Sequence changes in a minibinder against the cyanophage Pam3 baseplate plug protein gp18

The site on this target, a gp18 domain-containing protein of the cyanophage Pam3 baseplate plug, poses a mixed chemical problem. Its strands present aliphatic and aromatic side chains, while the adjoining loops carry acidic groups and exposed backbone. A binder has to cover the nonpolar surface without leaving the polar groups short of partners. All structures and binding effects described here are predicted by computation, and none is measured in the laboratory.

Target sequence: MNLQEIPLTPNNQHFSITLAGQLLNMRIIWRDAAGWVMDLMNSADEVLISGAPLVPGVDLLAQYKHLGIKGALVVAVENTAEQYPSKTNLGLASHLYFIPESP

Starting binder, 83 residues: MSAYDRAERRALRRLRSRRRRRAFRRAFREFRRDPFSPRFWYAPGSTRARLVFALRSDDGSVLAIVFLYGDGSVVVNPLELPQ

Predicted structure:
């Protein structure tokens, strides 16, 4: 059982990633009022999750277990003064982790 | 009291539920026994050396993400779980 960091930068980005053996596309965009938000797409770019804010304290996949992605997707922040991913700390002091289901 | 014992005490003060504290003690004991296990991940790109743990309940649910630093300090990111 491993924790997998999804490597982000403080930029709008769109990339392919494998989570629990599923090939997906992920898009991360800064939106002024909402902060960083995630869209998750299948390999054909059909949207599975739209507009999920990157916020700590929750499993971002909690309401999407029907998609069969076996694990949790979790935001964590190292700096207690910045409790959310900021425009400048994404991928530096704030992180996105995938935690596969324990076997 | 060792640096690991101090780090454990700091982490446990920040974990407010019995379930999270039990998960942390289990993960930290495993870390102390086998710090190079593939269960423990060292995060590249961090501005300082640290270890990152996902704390799990017995049913496998993630309870928290914990950062443990070389100086013994600890940062905890708990998940809000239904009680």
């Amino acid at each position: 059982m491993n924790l997998q960091e999804i490597p982000l930068t403080p930029n709008n980005q769109h990339f392919s990633i494998t989570l629990a053996g599923q090939l997906l596309n992920m898009r991360i965009i800064w939106r002024d009022a909402a902060g960083w938000v995630m869209d998750l797409m299948n390999s054909a770019d059909e949207v599975l999750i739209s507009g999920a804010p990157l916020v700590p304290g929750v499993d971002l996949l909690a309401q999407y277990k029907h998609l069969g992605i076996k694990g949790a997707l979790v935001v964590a922040v190292e700096n207690t003064a910045e409790q959310y991913p900021s425009k400048t700390n994404l991928g530096l002091a704030s992180h996105l982790y995938f935690i596969p289901e324990s076997p | 009291m060792s640096a690991y014992d101090r780090a454990e005490r700091r982490a446990l003060r920040r974990l407010r539920s019995r379930r999270r504290r039990r998960a942390f003690r289990r993960a930290f004991r495993e870390f102390r026994r086998d710090p190079f296990s593939p269960r423990f991940w060292y995060a590249p790109g961090s501005t300082r050396a640290r270890l990152v743990f996902a704390l799990r309940s017995d049913d496998g649910s993630v309870l928290a993400i914990v950062f443990l630093y070389g100086d013994g300090s600890v940062v905890v990111n708990p998940l809000e779980l239904p009680q």

The starting binder meets the target through four strands. Its Trp41 and Val52 lie against target Leu3 and Tyr97, its Ile65 and Phe67 cover Ala76 and Tyr97, and its fourth strand hydrogen bonds to the backbone of target Val77 and Gly57. Each mutant is made from, and compared with, the best design up to that point, called the working design. Changes always refer to binder residues.

(1) Trp41Asp/Leu79Phe outperforms the starting design in silico and becomes the working design. In strand 1, Trp41 covers target Leu3, Glu5 and Tyr97, whereas the small Asp reaches only Asn2. In strand 4, Phe79 retains the contacts of Leu with target Gly57 and Val74 but not Val58. Binder Ser46 also gains hydrogen bonds to target Glu5 and His95. Removing the indole may let this loop approach, but neither change is tested alone.

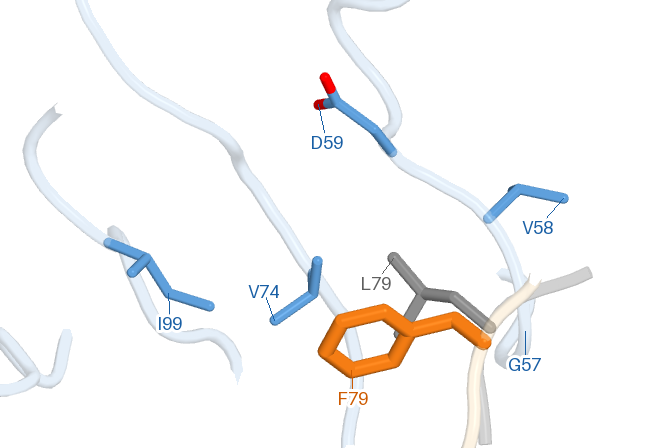
Leu79Phe near target Gly57, Val58 and Val74, with the old side chain gray, the new one orange and target residues blue. Dashes in these pictures mark polar contacts in a single prediction; the text counts only contacts that most of the models share.

(2) Arg10Asn/Asn77Ser performs on a par with the working design in silico and is not kept. Helix residue 10 loses its contact with target Thr80. In strand 4, Ser77 still touches target Ala76 but lacks the hydrogen bond from Asn to the Val77 backbone. New contacts from binder Thr47 to target Leu92 and His95 may compensate.

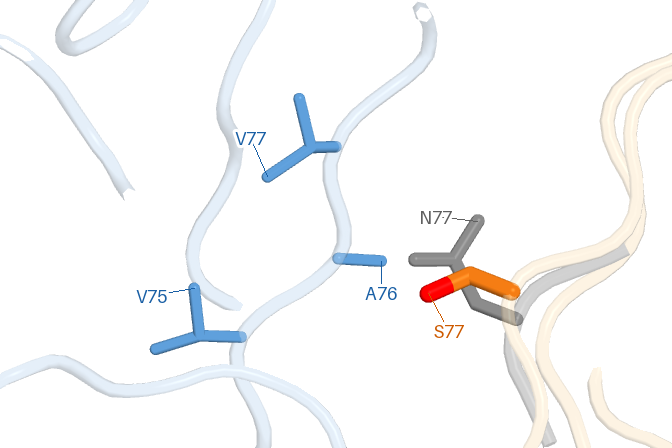
Asn77Ser beside target Val75, Ala76 and Val77.

(3) Val52Phe underperforms in silico and is dropped. In strand 2, Val only grazes target Leu3 and Tyr97, while Phe rests more fully against Tyr97. However, binder Asp41 loses target Asn2, and binder Ser46 loses its bond to His95. The ring may be too bulky to fit without displacing its neighbors.

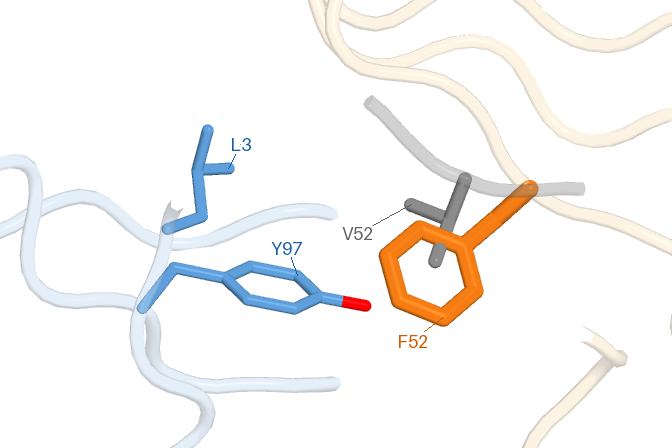
Val52Phe with target Leu3 and Tyr97.

(4) Glu80Asp makes no appreciable difference in silico, so Glu stays. Both residues bond from strand 4 to target Gly57, backbone to backbone, an interaction that a shorter side chain need not disturb. Added contacts with target Ile99 and Pro100 elsewhere bring no clear benefit.

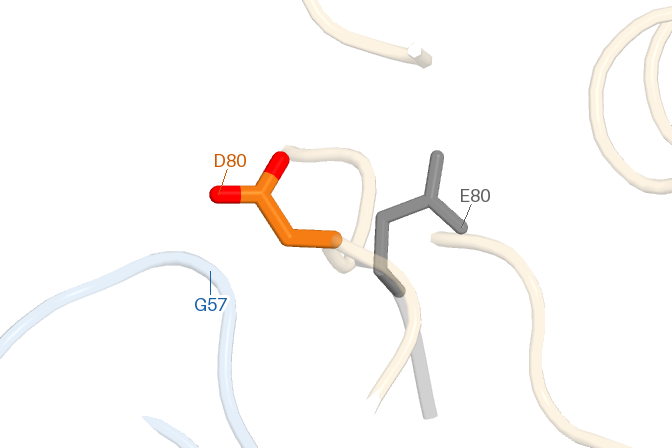
Glu80Asp next to target Gly57.

(5) With Pro78Val, the mutant outperforms the working design in silico and replaces it. Neither residue makes more than glancing contact with target Gly57. Elsewhere, binder Arg14 gains a hydrogen bond to target Gln83 and binder Arg50 a salt bridge to Glu78, although Ser46 lets go of Glu5. Valine suits a strand and restores the backbone NH that proline lacks, so the benefit plausibly comes from a more regular strand 4.

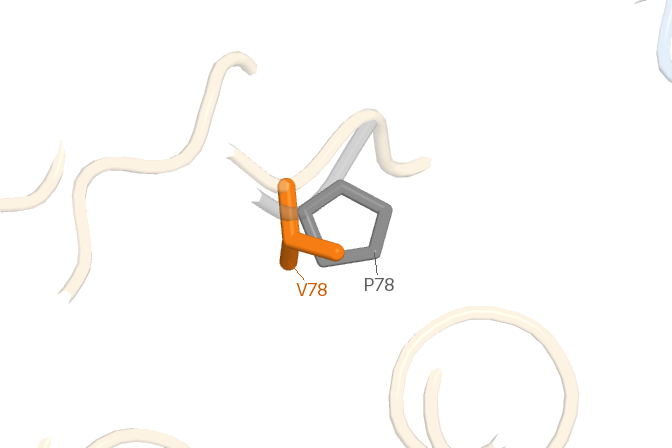
Pro78Val, with no target residue close enough to be drawn.

(6) Glu80Leu matches the working design in silico and is not adopted. The backbone bond to target Gly57 persists, and no other contact shifts. Since Glu, Asp and Leu fare alike, this position appears to contribute through its main chain.

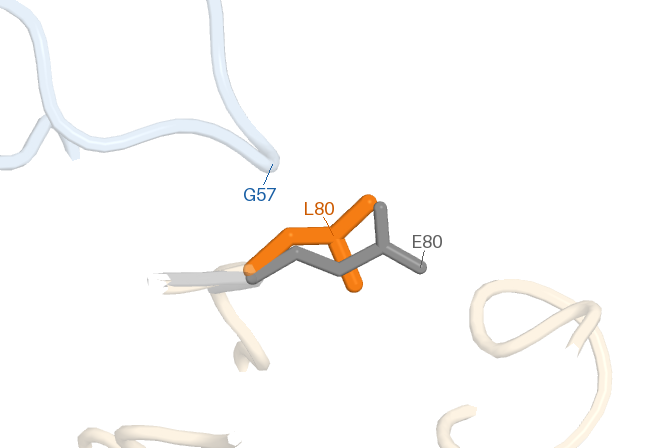
Glu80Leu next to target Gly57.

(7) Pro82Arg leaves performance in silico essentially unchanged, and Pro is retained. Either residue, in the binder's terminal loop, touches target Ala62. The new positive charge forms no salt bridge, which suggests a peripheral position that tolerates very different side chains.

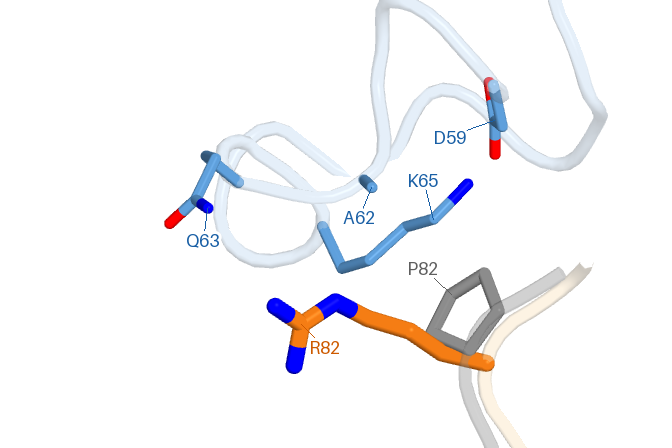
Pro82Arg near target Asp59, Ala62, Gln63 and Lys65.

(8) The Asn77Asp mutant underperforms in silico and is discarded. Asp keeps the contacts with target Ala76 and Val77, including the hydrogen bond to the Val77 backbone, but binder Arg14 loses Gln83 and binder Ile65 loses Leu3. Because neutral Ser is tolerated in mutant 2, the likely cost is a negative charge in the interface near target Glu78.

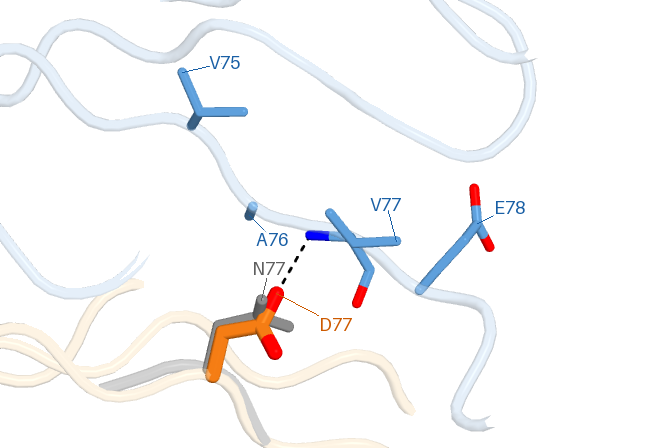
Asn77Asp beside target Val75, Ala76, Val77 and Glu78.

(9) Ala54Gly outperforms in silico and is carried forward as the working design. Removing the methyl group from strand 2 reduces this residue's contact with target Leu3. Binder Asp41 now touches target Asn2 and Leu3, and Ser46 regains its bond to Glu5, while the salt bridge from binder Arg50 to Glu78 disappears. The extra room may let the target's N-terminal segment settle more comfortably against the sheet.

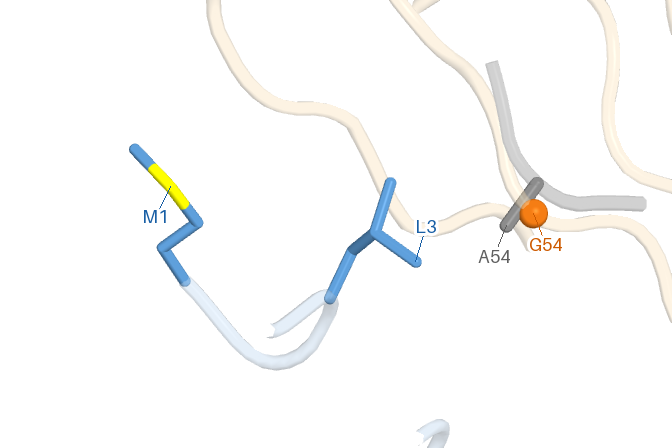
Ala54Gly with target Met1 and Leu3.

(10) Ser46Pro/Tyr69Phe underperforms by a wide margin in silico and is set aside. Each change removes a hydroxyl group. Loop residue Pro46 cannot donate the hydrogen bond that Ser makes to target Glu5, and it only brushes His95. In strand 3, Phe69 loses both the hydrogen bond and the close contact of Tyr with target Glu78. Leaving these carboxylates less well partnered is a plausible cause, though the share of each change is unknown.

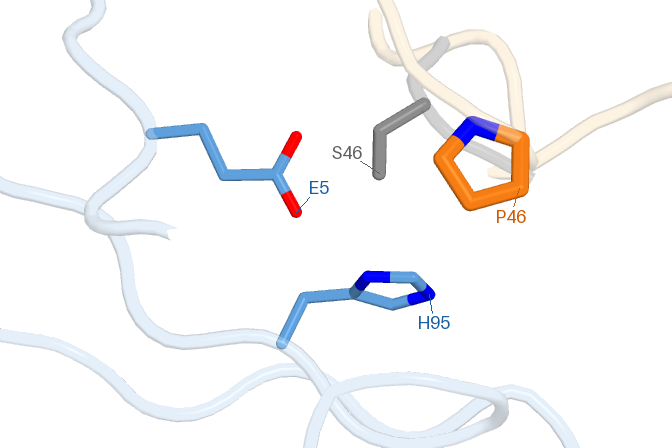
Ser46Pro near target Glu5 and His95.

(11) Asn77Gln/Val78Glu severely underperforms in silico, and the working design stands. Before the changes, Asn77 bonds to the backbone of target Val77, and binder Val78 lies at the fringe of Gly57. The mutant cannot be placed reliably on the target, so its contacts are unknown. A longer amide and a new charge could each disturb strand 4.

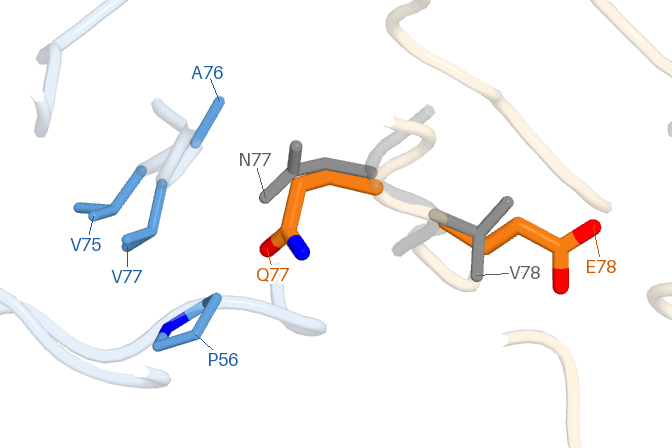
Asn77Gln/Val78Glu with target Pro56, Val75, Ala76 and Val77.

(12) In silico, Ser46Asn/Phe79Tyr underperforms, and neither change is kept. Asn46 bonds to target Glu78 and His95 instead of Glu5, while binder Thr47 loses Glu78 and Leu92. In the working design, Phe79 by now spans target Pro56 to Val58 and Val74 to Ala76. Tyr adds a hydrogen bond to the Val75 backbone but gives up Pro56 and Ala76. The new bonds apparently fail to offset the disruption at one or both positions.

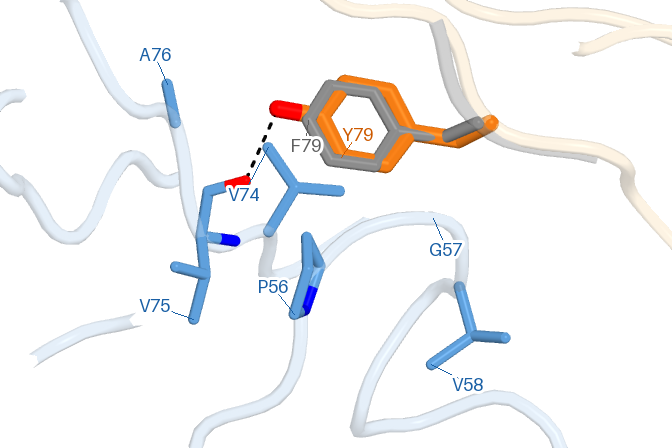
Phe79Tyr among target Pro56, Gly57, Val58, Val74, Val75 and Ala76.

(13) Arg48Ala/Val52Ile underperforms heavily in silico and is abandoned. Loop residue Arg48 has only marginal contact with target Glu78, and Ala has no lasting contact. Ile52, although larger than Val, engages target Leu3 and Tyr97 less closely. Binder Ser46 and Thr47 also lose hydrogen bonds. Crowding at position 52 would agree with mutant 3, but removing a positive charge near Glu78 may matter too.

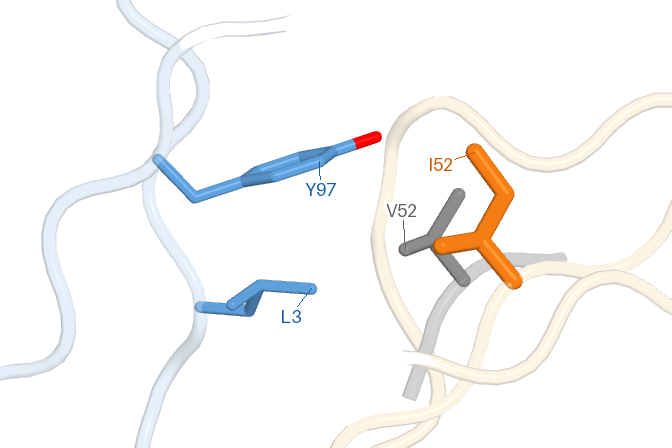
Val52Ile with target Leu3 and Tyr97.

(14) Ile65Arg greatly underperforms the working design in silico and is not retained. Ile65, in strand 3, sits against target Ala76, Tyr97 and Ile99, and with Arg in its place the modelled complex has no dependable arrangement. A long, charged side chain is probably incompatible with this nonpolar patch, where it would lose water without finding a counter-charge.

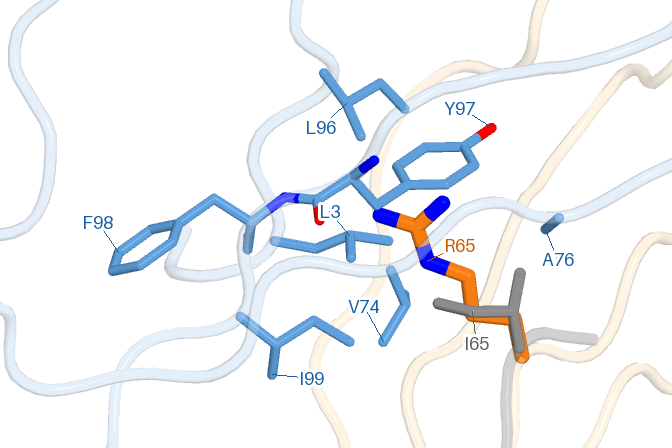
Ile65Arg, laid onto the earlier design's pose, near target Val74, Ala76, Tyr97 and Ile99.

(15) Ser46Gln underperforms in silico, so Ser remains. The hydrogen bond to target Glu5 gives way to a faint contact, and the adjacent binder Thr47 loses His95. Gln can donate hydrogen bonds but seems too long for this loop. This single change supports a role for position 46 in the results of mutants 10 and 12.

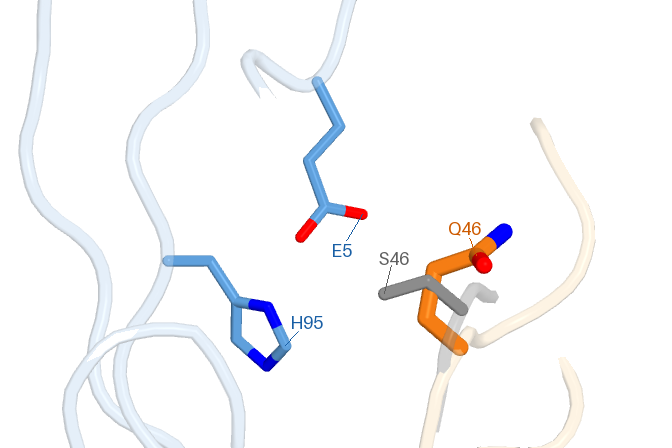
Ser46Gln near target Glu5 and His95.

(16) Gly54Arg underperforms sharply in silico and is left behind. Where Gly lightly meets target Leu3, Arg extends to Ile99. Meanwhile binder Asp41 loses Leu3, Ser46 loses Glu5 and Thr47 loses its bond to His95. With Gly also ahead of Ala, the simplest inference is that this position needs to leave space.

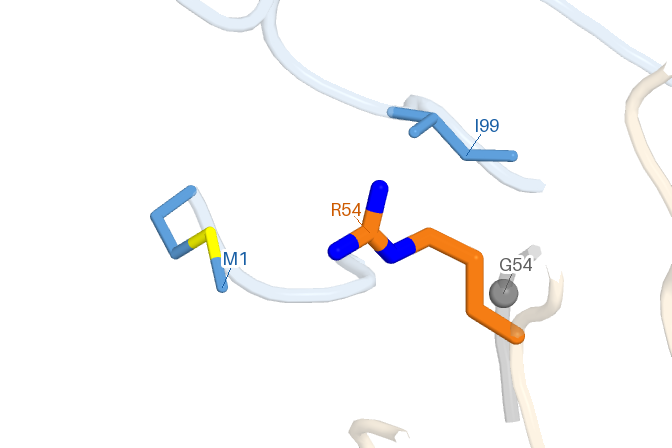
Gly54Arg with target Met1 and Ile99.

(17) The Ala43Ile mutant underperforms by a large margin in silico, and Ala is kept. In strand 1, Ala just skims target Met1 and Leu3. Ile presses against Leu3, and binder Arg56 and Leu63 pick up Met1, but Ser46 loses Glu5 and Thr47 loses its bond to Glu78. The added bulk may shift the target's N-terminus and the nearby binder loop unfavorably.

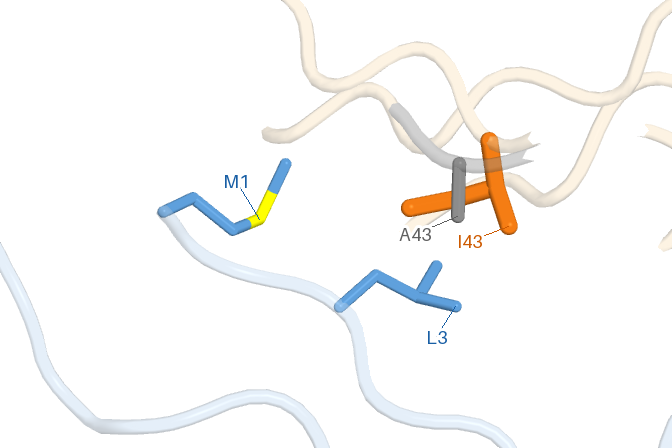
Ala43Ile with target Met1 and Leu3.

(18) Arg10Glu underperforms in silico and is not taken forward. The helix loses its contact with target Thr80, and binder Thr47 loses His95. Asn also forfeits Thr80 in mutant 2 with no net penalty, albeit alongside another change. The cost may therefore lie in bringing a negative charge toward an acidic part of the target.

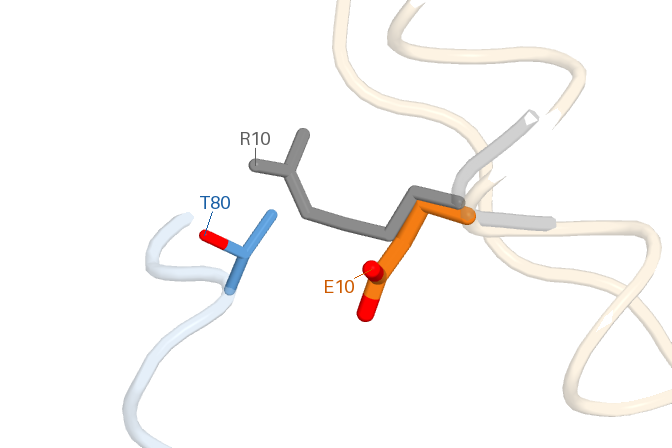
Arg10Glu near target Thr80.

(19) Thr47Ser is about level with the working design in silico, which keeps Thr. Ser preserves the hydrogen bond to the target Leu92 backbone but drops the other contacts with Leu92, Glu78 and His95. A new bond from the binder Ala49 backbone to Glu78 may compensate. This tolerance cautions against attributing earlier losses to Thr47 contacts alone.

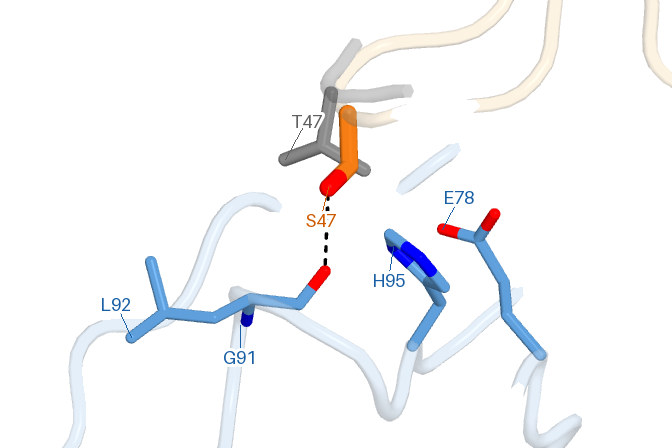
Thr47Ser with target Glu78, Gly91, Leu92 and His95.

The best design overall is mutant 9, which combines Trp41Asp/Ala54Gly/Pro78Val/Leu79Phe. It far outperforms the starting design in silico, and its interface is predicted with confidence.

Final binder: MSAYDRAERRALRRLRSRRRRRAFRRAFREFRRDPFSPRFDYAPGSTRARLVFGLRSDDGSVLAIVFLYGDGSVVVNVFELPQ

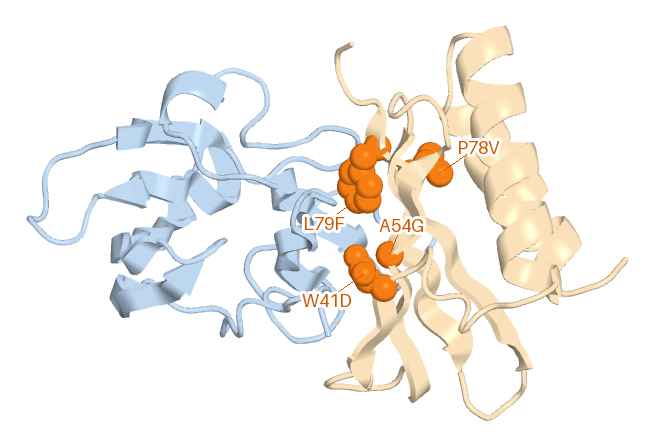
The final complex, with the target pale blue, the binder pale orange and side chains that differ from the start as orange spheres.

The predictions favor a nonpolar center in which binder Ile65 and Phe67 cover target Ala76 and Tyr97, Leu63 meets Val74 and Ile99, and Phe79 lies between Gly57 and Val74. Of these, only position 65 is tested alone, and it does not accept Arg. Near target Leu3, the predictions favor compact side chains: Ala43, Val52 and Gly54. Larger residues there do worse even when they add contacts.

Around this center, the favored design offers hydroxyl groups from Ser46 to target Glu5, from Thr or Ser at 47 to the Leu92 backbone, and from Tyr69 to Glu78. Strand 4 does best with Val rather than Pro at 78 and a short, neutral residue at 77, while positions 80 and 82 accept varied side chains. The changes to avoid, on these predictions, are added bulk beside target Leu3, charge in the nonpolar center, a longer side chain at 46, and acidic residues at 10 or 77.